# Designing a nanobody against arsenate reductase

The target is a bacterial arsenate reductase.

Target sequence: MYTIYGIKNCSTMKKAFTWLESEGLAYTFVDYAKQKPSLEDLQRWQAGFGELPVNKAGTTFRKFKEAYEAASAEEQAQLLIANPSALKRPILEGPGLLLKSFKAEEWAHHLIKS

Starting nanobody, numbered sequentially like the target: QVQLVESGGGLVQPGGSLRLSCVDSRSNFSRSQKNWYRQAPGKERELVAALFTRGRAVYADSVKGRFTISRDNAKNTVYLQMRDLKPEDTAVYYCNLVDLYSTEGDPWGQGTQVTVSS

Here is the predicted structure of the unmutated complex.
Amino acid sequence: MYTIYGIKNCSTMKKAFTWLESEGLAYTFVDYAKQKPSLEDLQRWQAGFGELPVNKAGTTFRKFKEAYEAASAEEQAQLLIANPSALKRPILEGPGLLLKSFKAEEWAHHLIKS
Amino acid sequence: QVQLVESGGGLVQPGGSLRLSCVDSRSNFSRSQKNWYRQAPGKERELVAALFTRGRAVYADSVKGRFTISRDNAKNTVYLQMRDLKPEDTAVYYCNLVDLYSTEGDPWGQGTQVTVSS
Repeated sequence: MYTIYGIKNCSTMKKAFTWLESEGLAYTFVDYAKQKPSLEDLQRWQAGFGELPVNKAGTTFRKFKEAYEAASAEEQAQLLIANPSALKRPILEGPGLLLKSFKAEEWAHHLIKS
Repeated sequence: QVQLVESGGGLVQPGGSLRLSCVDSRSNFSRSQKNWYRQAPGKERELVAALFTRGRAVYADSVKGRFTISRDNAKNTVYLQMRDLKPEDTAVYYCNLVDLYSTEGDPWGQGTQVTVSS
């Protein structure tokens, strides 16, 4: 069972959903618009990725960029919880697995191994 | 459903001061990150100040040195002290308190208008 996090009406998310379904992989979707991440989620993701999964290229990040750049890592996690549209999407989580951003070859390598 | 009430806005001359208040009746006040945003006519809402749960604050560059965010946990109230106000500070100011340990959405208040003009 996999959990995919993100925003429902996003083209990258639609590609990820389509890929998971075409590979017959079961998943649960957590929509940031309905269920924002908690501090525990951010801590887990930071530990697993080695960094916070922030998308600095988007328009949402621009709204709080100065505060983010002045913040410590712990404080940056708090800002991302307040602004979850600035998180990278999708985030895919499962037993022994944590991936960010949809890349079909990378996801196939990790999820569909011999 | 609305449990946040902003107050303290008004009309003030350039160089003046205002203190905004935001009361949040929810029980999760102390564990929430506290924020003030503002939205000027025709512009996007922007973060003005954030007060982190350990008590440190960060500010937008445009208000740094002039605005101070603070809290009174006993009164479930967050404040924004604004000094040396400028016409470009004219906006509707919103507070938003984010519960870091809940996945439920956090409410917004209706905002309080600050107008800086001579």

Every structure and binding outcome here comes from computation rather than experiment.

## Step 1

Problem: What does T53->M do in the binder's CDR2?

Solution: The modelled interface is about as good as before, so the starting design remains the incumbent. T53 hydrogen-bonds to target Q78 through both its backbone and its hydroxyl. Methionine keeps only the backbone bond, which suggests that the hydroxyl is dispensable.

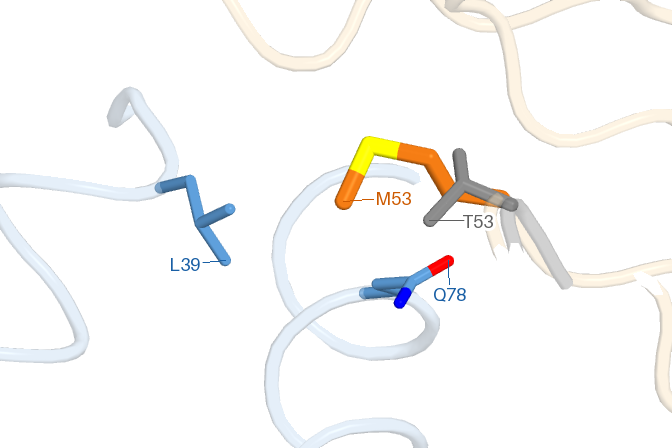
T53->M beside target L39 and Q78, with the old side chain gray, the new one orange and target residues blue. Here and below, any dashes link polar atoms that lie close in one sampled model; the text follows the consensus of the predictions, so the two can differ.

## Step 2

Problem: How does the binder fare with Q33->V in CDR1 and E104->A in CDR3?

Solution: The modelled interface improves, and both replacements enter the incumbent. Valine rests against target Q78 as glutamine did, and position 104 keeps its backbone hydrogen bond to target K36. Smaller, nonpolar side chains may cost less to bury, but the unchanged contacts neither explain the gain nor show which replacement supplies it.

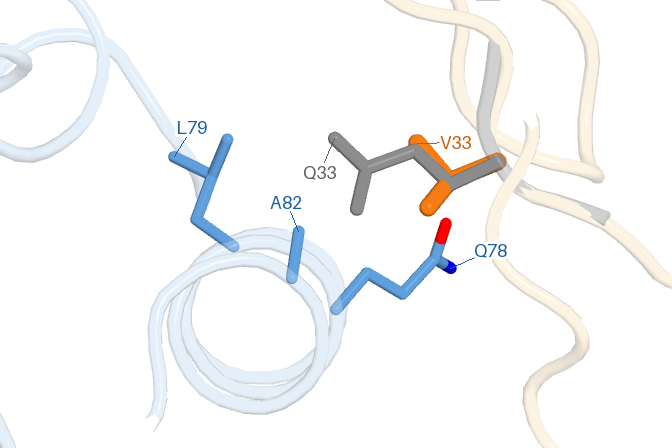
Q33->V with target Q78, L79 and A82.

## Step 3

Problem: What follows from R54->Y in CDR2 together with Y101->R in CDR3?

Solution: The modelled interface deteriorates, and the incumbent stays. Binder position 54 trades a salt bridge with target E74 for packing and a hydrogen bond with E75. At 101, tyrosine lay against target L39, whereas arginine, a poor chemical match for leucine, finds no stable partner. Binder T53 also loses its bonds to target Q78, and binder V98 leaves target I81. Either replacement could be responsible.

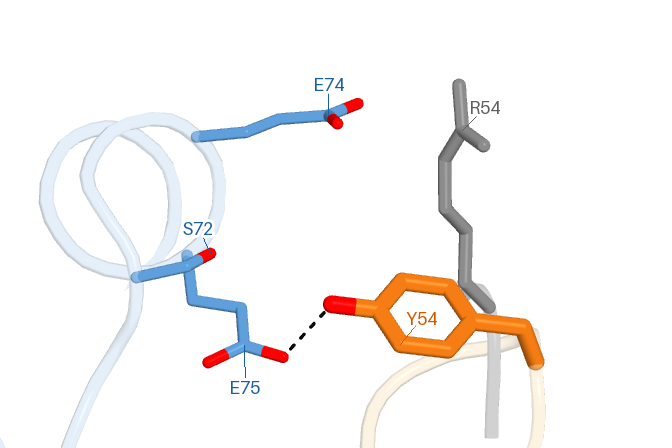
R54->Y with target S72, E74 and E75.

## Step 4

Problem: Does Y59->K in CDR2 make a difference?

Solution: The modelled interface holds level, and the incumbent keeps Y59. Tyrosine and lysine both only graze target A67, so this position probably lies too far out for its chemistry to matter much.

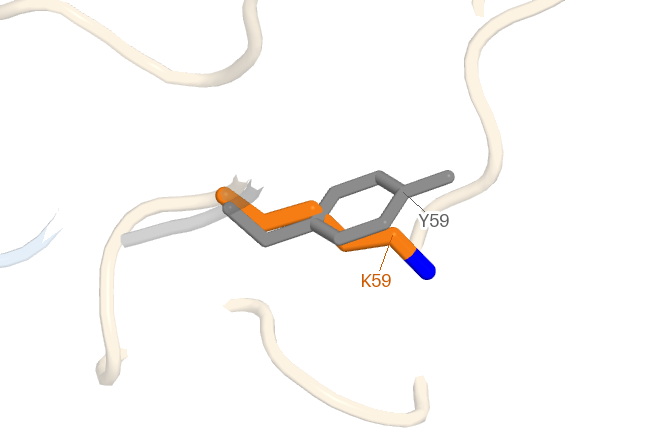
Y59->K, with no target residue near enough to be drawn.

## Step 5

Problem: What happens when V33->L in CDR1 accompanies G105->V in CDR3?

Solution: This pair improves the modelled interface and is carried forward. The longer leucine still touches target Q78 and now reaches L79. Glycine at 105 had no lasting contact, while valine packs against target K34, whose side chain offers a hydrocarbon stretch below its charged tip. Added packing plausibly explains the gain, though the two contributions cannot be separated.

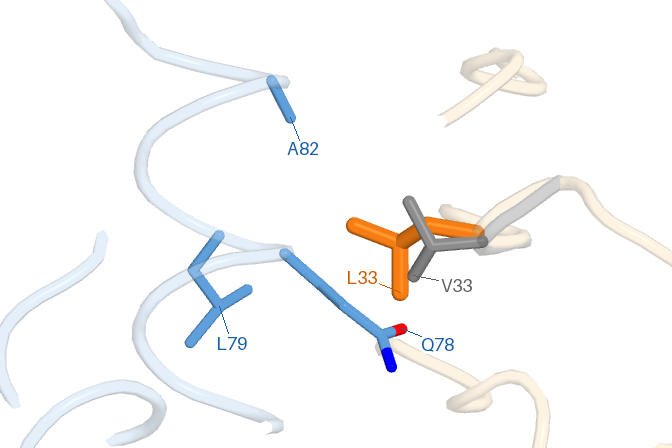
V33->L with target Q78, L79 and A82.

## Step 6

Problem: What is the effect of V98->F and A104->E, both in CDR3?

Solution: There is no clear change in the modelled interface, and neither replacement is kept. Binder V98 nestles among target K36, I81 and A82, but phenylalanine touches only A82. Binder F52 and V58 also lose target A71 and A70, respectively. The backbone bond from 104 to target K36 survives. The contacts do not explain why these losses cost so little.

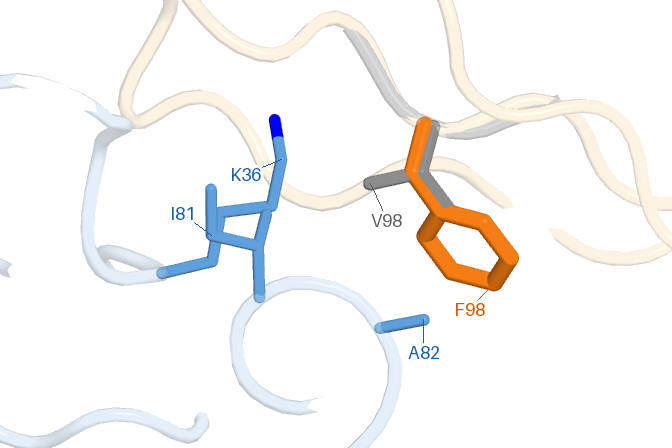
V98->F with target K36, I81 and A82.

## Step 7

Problem: How does the design respond to F52->W in CDR2?

Solution: The modelled interface deteriorates sharply, so F52 stays. Phenylalanine lies across target A71, E75, Q78 and L79 in one helical region. Tryptophan keeps E75 and L79 and gains a hydrogen bond to Q78, but no longer packs against A71 or Q78. Binder L33 loses both its partners, and binder T53 its backbone bond to target Q78. The larger ring apparently fits badly enough to unsettle its neighbours.

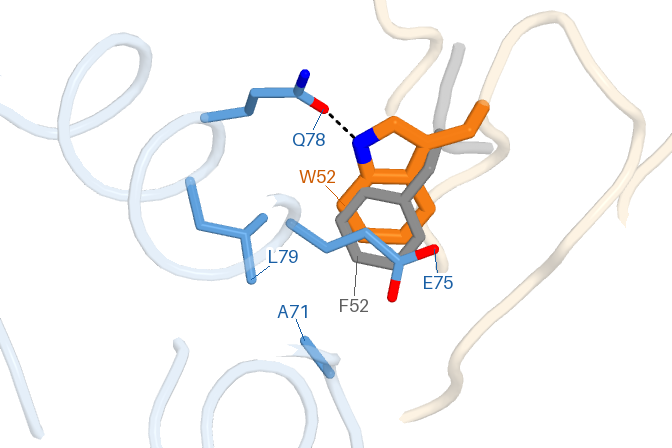
F52->W with target A71, E75, Q78 and L79.

## Step 8

Problem: What comes of N35->D in CDR1 combined with R56->F in CDR2?

Solution: The modelled interface deteriorates severely, and the incumbent stands. The variant cannot be placed on the target with confidence, so its contacts are unknown. In the incumbent, N35 only brushes target A82, while R56 forms a salt bridge with target E75 and a hydrogen bond to the backbone of A70. Phenylalanine can do neither, and aspartate may put a charge in a sheltered spot. Either could account for the result.

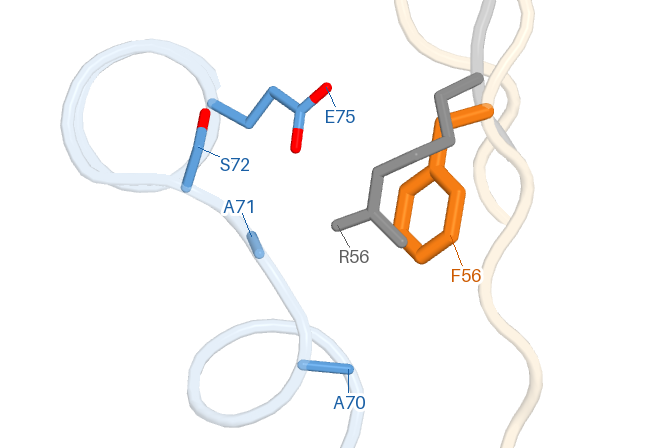
R56->F with target A70, A71, S72 and E75.

## Step 9

Problem: What does V105->R bring to CDR3?

Solution: It leaves the modelled interface essentially unchanged, and V105 is retained. Valine touches only target K34. Arginine stretches along target K34, Q35 and K36 and hydrogen-bonds to the backbone of target Y32 and A33. Restraining a long, positive side chain beside two lysines may offset those extra contacts.

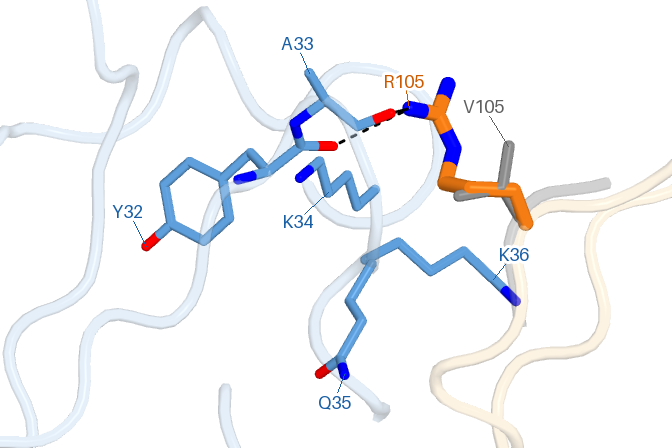
V105->R with target Y32, A33, K34, Q35 and K36.

## Step 10

Problem: Where do L33->M in CDR1 and F52->S in CDR2 leave the design?

Solution: A large deterioration of the modelled interface follows, and both are dropped. Methionine preserves leucine's packing with target Q78 and L79. Serine touches and hydrogen-bonds to target E75 but gives up A71, Q78 and L79. Binder V58 shifts from target A70 to A71, and binder D61 loses its backbone bond to target E66. The missing ring is the likelier cause, although serine is not tested alone.

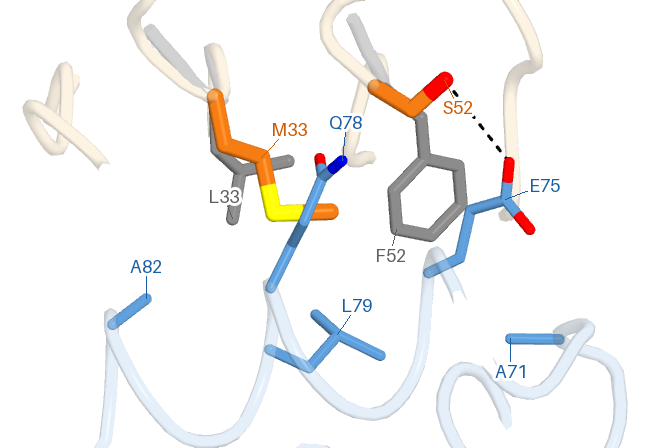
F52->S and L33->M with target A71, E75, Q78, L79 and A82.

## Step 11

Problem: What is the result of L100->P in CDR3?

Solution: The modelled interface improves, and P100 joins the incumbent. Proline keeps the main-chain hydrogen bond with target L39 but sheds leucine's packing on target Q78 and I81. Binder T53 now packs against target Q78, while binder L33 loses target L79. These contacts do not account for the gain. Because proline restricts the backbone, it may hold the loop in a shape that suits the target.

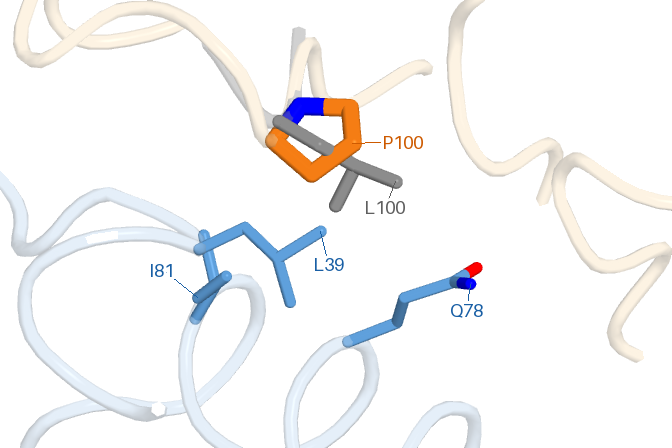
L100->P with target L39, Q78 and I81.

## Step 12

Problem: How do the neighbouring CDR2 replacements F52->V and T53->S perform?

Solution: The modelled interface deteriorates greatly, leaving the incumbent in place. Valine reaches only target E75. Serine keeps both hydrogen bonds to target Q78 and adds one to E74, though it loses the packing on Q78. Binder L47, R54 and V58 also lose contacts with target K63, E74 and A70, respectively. Together with steps 7 and 10, this suggests that position 52 needs phenylalanine's size and shape, beyond simple hydrophobicity.

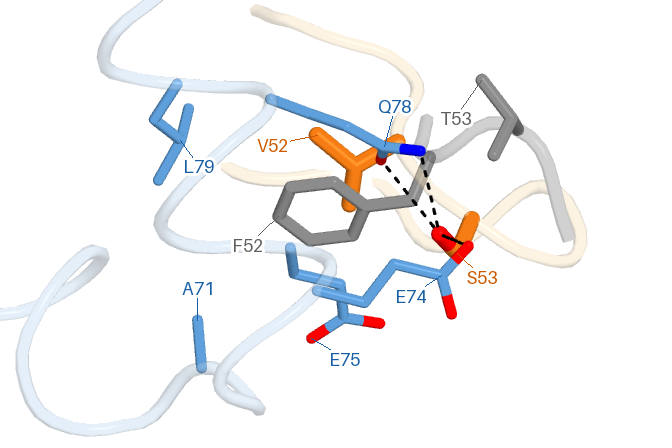
F52->V and T53->S with target A71, E74, E75, Q78 and L79.

## Step 13

Problem: What happens with two tyrosines in CDR3, V98->Y and V105->Y?

Solution: The modelled interface suffers a steep deterioration, and both valines stay. Y98 keeps target A82 but loses K36 and I81, and Y105 hardly reaches target K34. Binder R56 gains packing with target E75, but binder F52 loses target A71, and binder T53 loses its packing and backbone bond with target Q78. Bulk alone is an incomplete explanation, since F98 and R105 were tolerated. The new hydroxyls, or two rings at once, may be harder to accommodate.

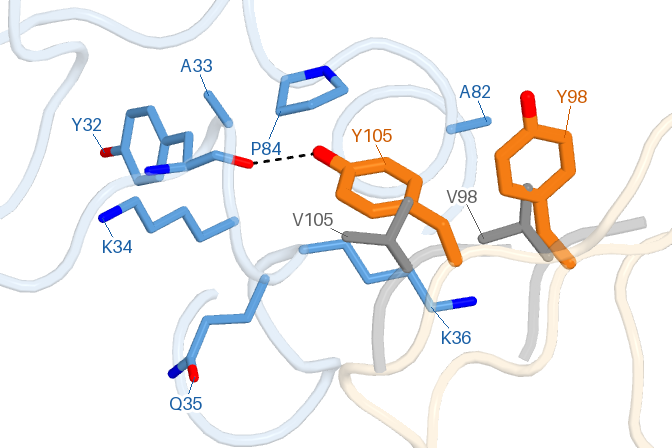
V98->Y and V105->Y with target Y32, A33, K34, Q35, K36, A82 and P84.

## Step 14

Problem: What do R54->N in CDR2 and A104->V in CDR3 change?

Solution: The modelled interface stays about the same, and the incumbent carries on. Asparagine exchanges the salt bridge with target E74 for a hydrogen bond to E75, so that bridge seems replaceable. Valine keeps the bond to target K36, as alanine and glutamate do, which fits a contact made by the backbone.

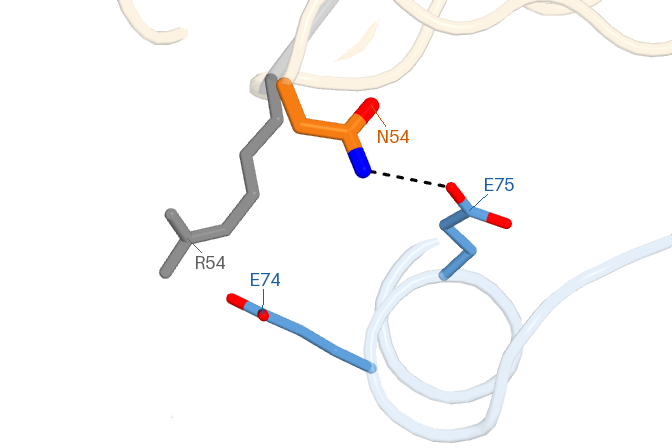
R54->N with target E74 and E75.

## Step 15

Problem: How does the binder take T53->H in CDR2 with Y101->F in CDR3?

Solution: Neither improvement nor deterioration is evident in the modelled interface, so the pair is not adopted. Phenylalanine packs against target L39 as tyrosine does, suggesting that the ring is enough. Histidine loses all of threonine's contacts with target Q78, while binder F52 and R54 lose target A71 and E74. New packing may compensate: binder L33, R56 and P100 pick up target L79, E75 and Q78, respectively.

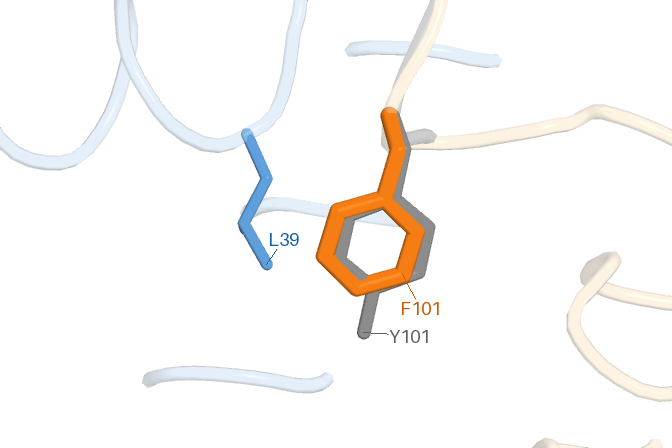
Y101->F with target L39.

## Step 16

Problem: What is the outcome of V98->L and D106->E in CDR3?

Solution: With both side chains lengthened, the modelled interface deteriorates, and the incumbent is kept. Leucine retains target K36, I81 and A82. Glutamate, despite having aspartate's charge, loses the salt bridge to target K36. Binder Y37 and V105 gain contacts, but binder L47, F52 and V58 lose theirs with target K63, A71 and A70. The broken bridge is a plausible cause, though leucine could also shift the pose.

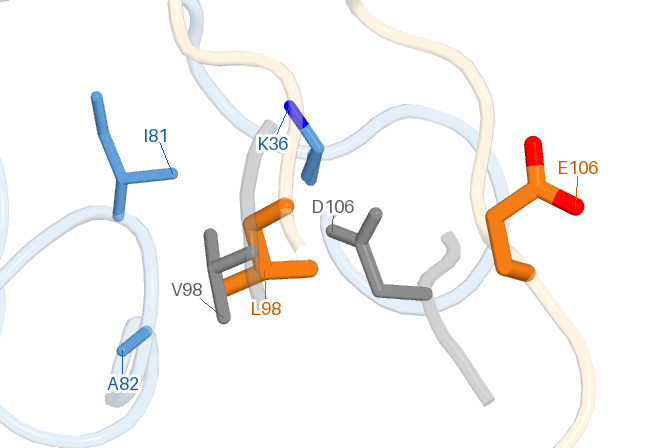
V98->L and D106->E with target K36, I81 and A82.

## What does this target want from a binder?

The best design carries Q33->L, L100->P, E104->A and G105->V. Its modelled interface is confidently predicted and greatly improved over the start.

Final sequence: QVQLVESGGGLVQPGGSLRLSCVDSRSNFSRSLKNWYRQAPGKERELVAALFTRGRAVYADSVKGRFTISRDNAKNTVYLQMRDLKPEDTAVYYCNLVDPYSTAVDPWGQGTQVTVSS

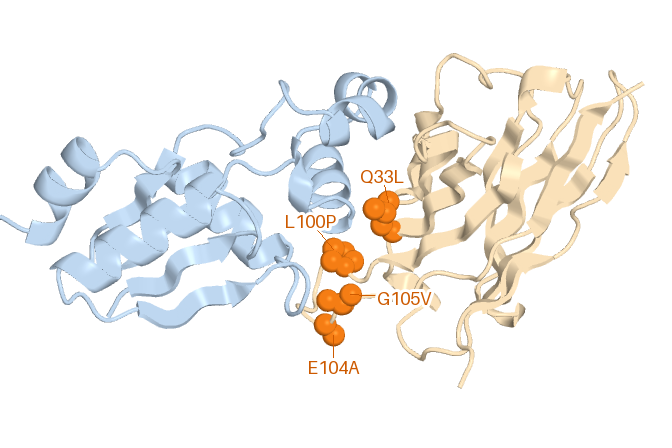
The final complex, with the target pale blue, the binder pale orange and the side chains that differ from the start as orange spheres.

On the target's helical face, the predictions most clearly favor phenylalanine at binder position 52, covering target A71, E75, Q78 and L79. Beside it they favor a nonpolar residue such as leucine at 33 and, less certainly, keeping R56 paired with target E75. Framework residues E44 and L47, never varied, extend the interface to target K63 and F64.

Along the target's loop from K34 to L39, much of the binder's grip comes from the CDR3 backbone, especially around K36. Here the predictions favor proline at 100, compact residues such as valine at 98 and 105, an aromatic ring at 101 against target L39, and aspartate at 106 for target K36. Binder positions 53, 54, 59 and 104 appear more permissive.

The predictions argue against enlarging or shrinking F52. They also disfavor the pairs Y98 with Y105, D35 with F56, Y54 with R101, and L98 with E106, without isolating either member. Overall, they favor a close fit and a suitable loop shape over simply adding contacts.